Editing a nanobody against a DUF2141 domain protein

The surface this nanobody covers is a patch of loops, mixing aromatic, aliphatic and charged side chains, on a DUF2141 domain-containing protein from Flavobacteriales. All structures and binding effects here are computed estimates that experiments would have to confirm.

Target sequence: MLLIAPLFGSAQQTTFKLIGVQDYDGVIRVAVYSDEEGYKKEKTNMLYTFEKKELVFGFMKITLNLKPGKYAIAFLDDTNQDARMNYNLFGVPQEGYGFSRIVDYGFSKPDFKETLIEVKEGSNTFDIHFNYF

Starting nanobody: QVQLQESGGGLVQAGDSLRLSCTTSGSTSGIQDTGWFRQAPGEEREFGASINRNGSTRYADSVKGRFTISRDNAKNTVYLQMNSLKAEDTAVYYCAAYTQRRGYWYLEVIYWGQGTQVTVSS

Numbering runs sequentially along each chain, without an antibody scheme. Each trial edits the baseline, meaning the best design so far, and is compared with it.

1. The binder's Tyr106, in CDR3, has no steady contact with the target. Should I worry that Tyr106Phe might wreck binding? No, binding is predicted to stay about the same, and the baseline stands. Phenylalanine makes no lasting contact either, so the missing hydroxyl probably has no role at this interface.

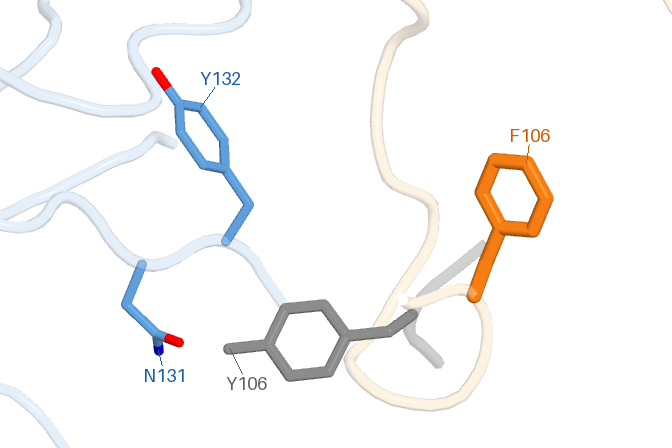
Tyr106Phe near target Asn131 and Tyr132, with the old side chain gray, the new one orange and target residues blue. In every panel, a dashed line is a polar contact in that particular model; a bond that most other predictions lack is treated as absent in the text.

2. Is Arg101Met an upgrade, given that this CDR3 arginine packs against target Tyr132 and Phe133, hydrogen-bonds to the Tyr132 backbone and bonds to Gln22 through its own backbone? No, it is a predicted downgrade and is dropped. The variant has no reliable pose. Methionine keeps a long, flexible chain, but may fall short because it lacks arginine's hydrogen-bonding tip.

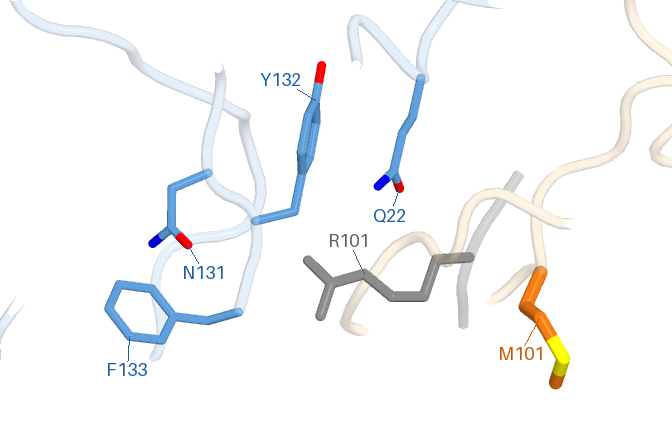
Arg101Met with target Gln22, Asn131, Tyr132 and Phe133.

3. In CDR1, Gln32 rests against target Tyr24 and hydrogen-bonds to its backbone. Is Gln32Val an upgrade or a downgrade? A downgrade, by prediction, so glutamine stays. The binder can no longer be placed with confidence. Short, branched valine has no polar group, and presumably cannot replace the bond to the target's backbone.

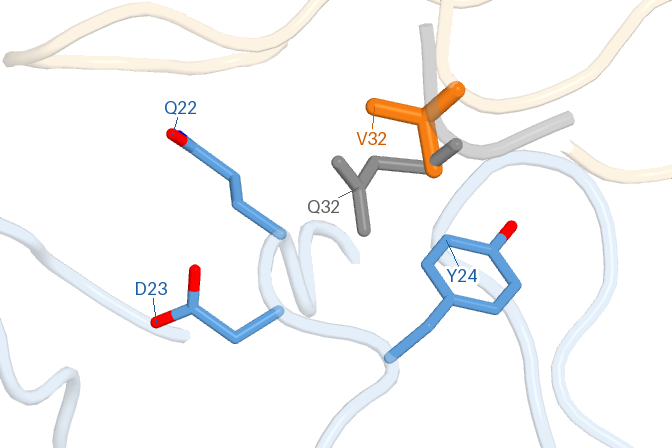
Gln32Val with target Gln22, Asp23 and Tyr24.

4. Would the binder bind better or worse after Arg101Phe, which replaces the CDR3 arginine touching target Gln22, Tyr132 and Phe133? Worse, the prediction says, and the edit is discarded. No dependable pose emerges. A ring might seem suited to two aromatic neighbors, but together with methionine it suggests that hydrophobic packing cannot substitute for arginine's polar reach.

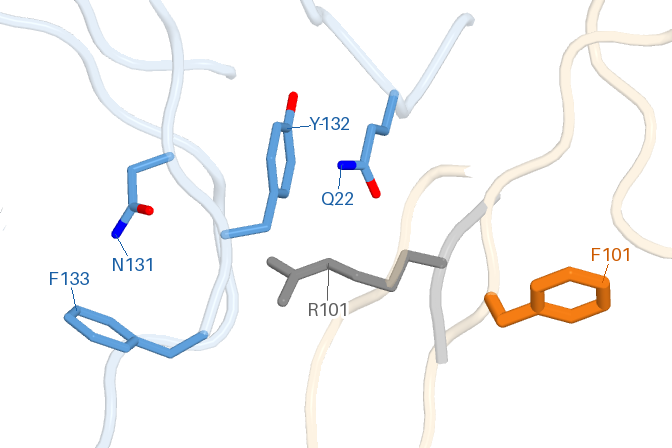
Arg101Phe, laid onto the earlier pose, with target Gln22, Tyr132 and Phe133.

5. Asp33 in CDR1 packs against target Tyr24 and Phe57, hydrogen-bonding to the first and to the backbone of the second. How does Asp33Gly affect binding strength? Predicted strength decreases, so aspartate remains. The binder's placement becomes uncertain, probably because removing the side chain removes a link between two target loops. Glycine may also loosen CDR1.

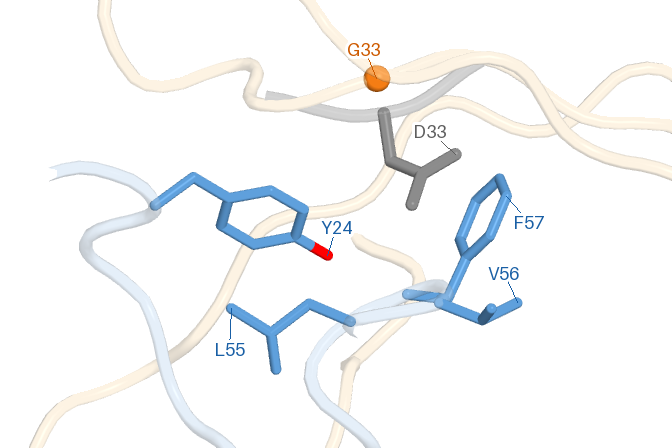
Asp33Gly, laid onto the earlier pose, with target Tyr24, Val56 and Phe57.

6. What does Gln100Lys do to binding, where the CDR3 glutamine hydrogen-bonds to target Asp23? Nothing notable: modelled binding holds steady, and the baseline is unchanged. Lysine forms a salt bridge with Asp23. The charges match, but trading one polar contact for another may gain little when both partners must shed water.

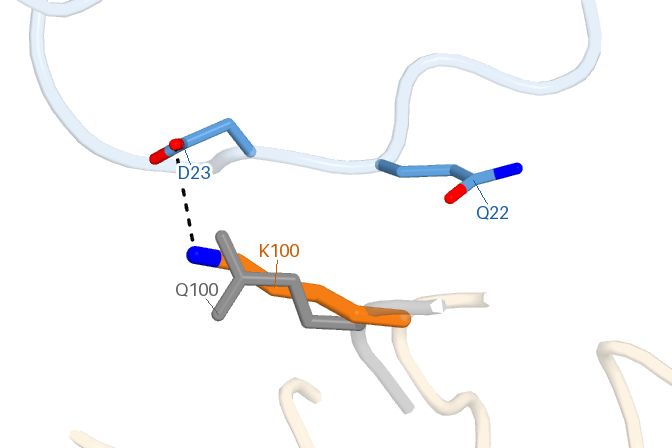
Gln100Lys with target Gln22 and Asp23.

7. Is there reason to fear Tyr106Leu, which takes the ring from a CDR3 residue with no lasting target contact? No, it is expected to leave binding alone, and it is not adopted. Leucine has no steady partner either. Neither ring nor hydroxyl seems to matter in this pose.

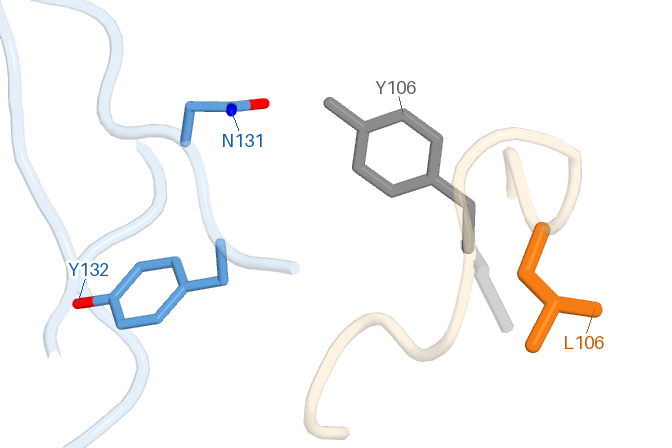
Tyr106Leu near target Asn131 and Tyr132.

8. Does Asp33Trp improve on the baseline, whose CDR1 aspartate packs and hydrogen-bonds with target Tyr24 and Phe57? No, it is a computed downgrade and is set aside. No convincing pose is found. With both glycine and tryptophan faring worse, the site appears to need a compact hydrogen-bond acceptor, which neither side chain supplies.

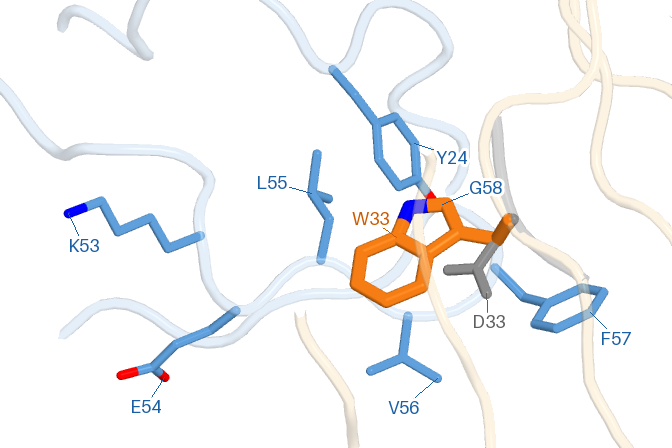
Asp33Trp, laid onto the earlier pose, with target Tyr24 and the stretch from Lys53 to Gly58.

9. Arg58 in CDR2 lies against target Val56. Is Arg58Lys a step up or down for binding? A predicted step up, and it joins the baseline. Lysine keeps the Val56 contact and adds a salt bridge with target Glu54. Both residues are positive, so any benefit likely comes from where the shorter side chain places its charge.

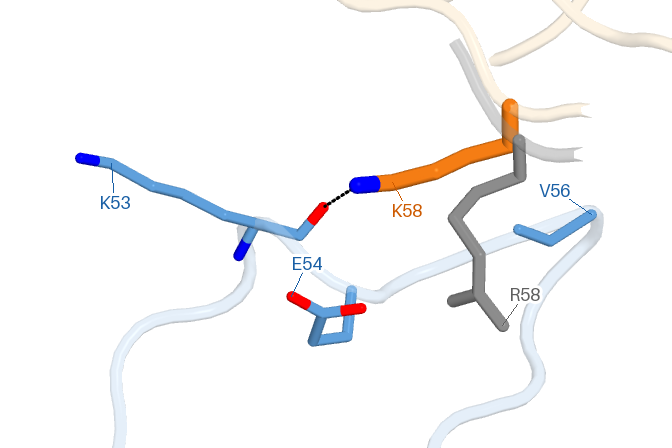
Arg58Lys with target Lys53, Glu54 and Val56.

10. In this baseline, the binder's Gln100 both hydrogen-bonds to and packs against target Asp23. Would binding be better or worse after Gln100Arg? Better, as modelled, and the edit is carried forward. Arginine keeps the packing and forms a salt bridge with Asp23. Lysine's bridge brought no gain on the earlier baseline, so arginine's broad, flat guanidinium group may matter beyond its charge.

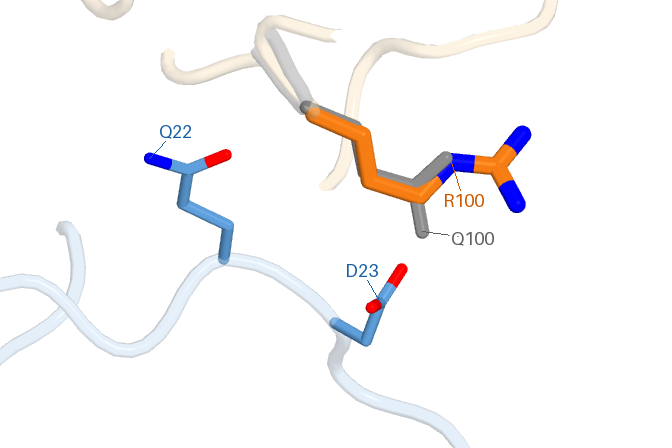
Gln100Arg with target Gln22 and Asp23.

11. What is the impact of Gln32Phe, at the CDR1 glutamine that touches target Tyr24 and bonds to its backbone? Predicted binding strength falls sharply, and glutamine is retained. The variant finds no trustworthy pose. Like valine, phenylalanine cannot make the side-chain hydrogen bond, and its bulk may also crowd Tyr24.

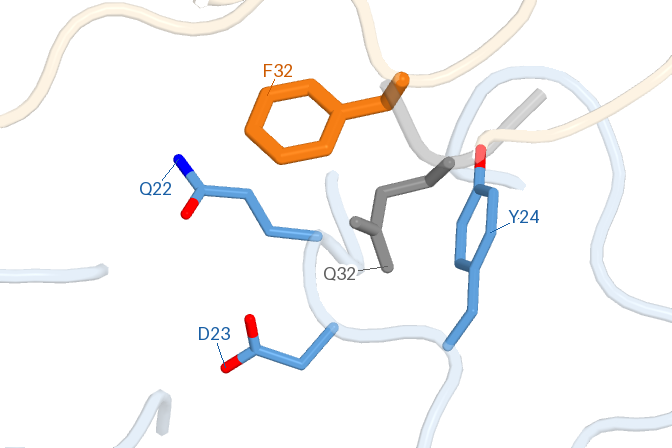
Gln32Phe with target Gln22, Asp23 and Tyr24.

12. Gly35, at the end of CDR1, only grazes target Phe57. What does Gly35Ser do to binding? It greatly weakens predicted binding and is rejected. The docking arrangement becomes uncertain. Glycine's value may be the space it leaves, with even a small side chain intruding where the Phe57 ring sits.

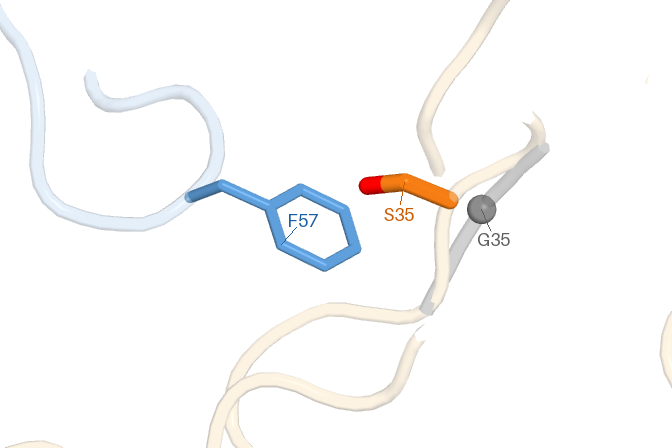
Gly35Ser, laid onto the earlier pose, with target Phe57.

13. Should I be concerned about Gly35Glu, at that same binder glycine brushing target Phe57? Yes, binding is predicted to worsen greatly, so glycine stays. Again no pose is credible. Glutamate would put bulk and charge beside a hydrophobic ring, though the serine result suggests that lack of room is explanation enough.

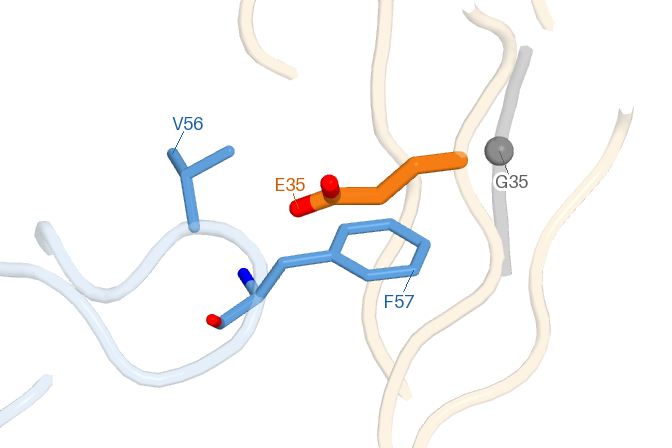
Gly35Glu, laid onto the earlier pose, with target Val56 and Phe57.

14. The baseline's Arg100 packs against target Asp23 and forms a salt bridge with it. Is Arg100Lys an upgrade? No, it is a predicted downgrade, and arginine is kept. Lysine retains the bridge but packs against target Gln22 instead, while the binder's Arg102 loses its own bridge to Asp23. Arginine at 100 may help organize this cluster of charges.

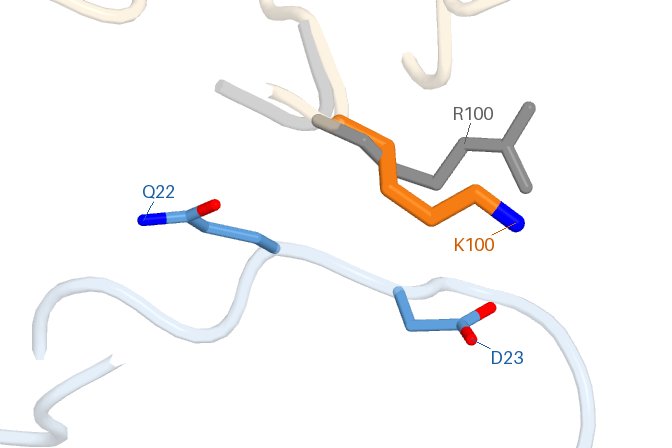
Arg100Lys with target Gln22 and Asp23.

15. Tyr98 in CDR3 packs against target Val21, Tyr24, Phe57 and Gly58, and hydrogen-bonds to the Val21 backbone. Is Tyr98Trp an upgrade or a downgrade? An expected upgrade, and it enters the baseline. The pose shifts, with tryptophan lying against target Gly20, Phe57 and Gly58. The binder's Phe37 gains contact with Val56, while its Ser50 bonds to Tyr24 and its Asn52 to the Gln22 backbone. Its Gln32 loses both Tyr24 contacts, and its Asp33 loses the Phe57 backbone bond. The broad ring may suit the flat surface at the two glycines, but the gain could also come from the wider rearrangement.

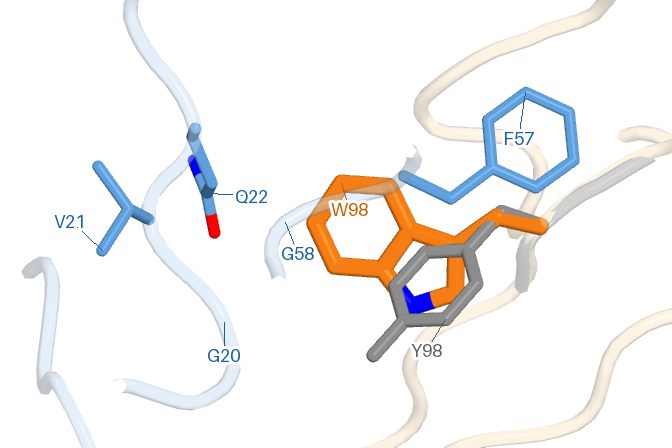
Tyr98Trp, with the old binder laid onto the new pose, among target Gly20, Val21, Gln22, Phe57 and Gly58.

The best design overall carries Arg58Lys + Tyr98Trp + Gln100Arg. It is predicted to bind far better than the start, with moderate confidence in its interface.

Final nanobody: QVQLQESGGGLVQAGDSLRLSCTTSGSTSGIQDTGWFRQAPGEEREFGASINRNGSTKYADSVKGRFTISRDNAKNTVYLQMNSLKAEDTAVYYCAAWTRRRGYWYLEVIYWGQGTQVTVSS

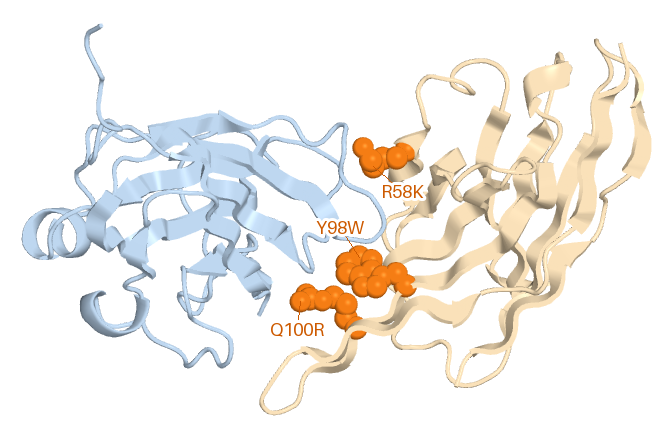
The final complex, with the target pale blue, the binder pale orange and the changed side chains as orange spheres.

What does this target want from a binder? The predictions favor a close fit around target Phe57, built from the binder's Asp33, Phe37, Ser50, Ala96, Trp98 and Ile110, with Phe37 and Phe47 covering Val56. They favor no side chain at binder position 35, a compact acceptor at 33 to bond with target Tyr24, and a broad aromatic ring at 98.

Around that center, they favor lysine at binder position 58 and arginine at 100, although neither salt bridge persists in the final pose. There, Lys58 packs against target Tyr24 and Leu55 and bonds to the Lys52 backbone, while Arg100 bonds to Gln22 and the backbones of Gly20 and Phe130. Long side chains that can both pack and donate hydrogen bonds seem to suit these sites.

The predictions argue against hydrophobic replacements for the binder's Gln32 and Arg101, though these were tested only before the pose shifted. Likewise, its Tyr106 tolerates edits in the earlier pose but ends up bonding to target Asn131 and the Tyr132 backbone, so that freedom may not carry over.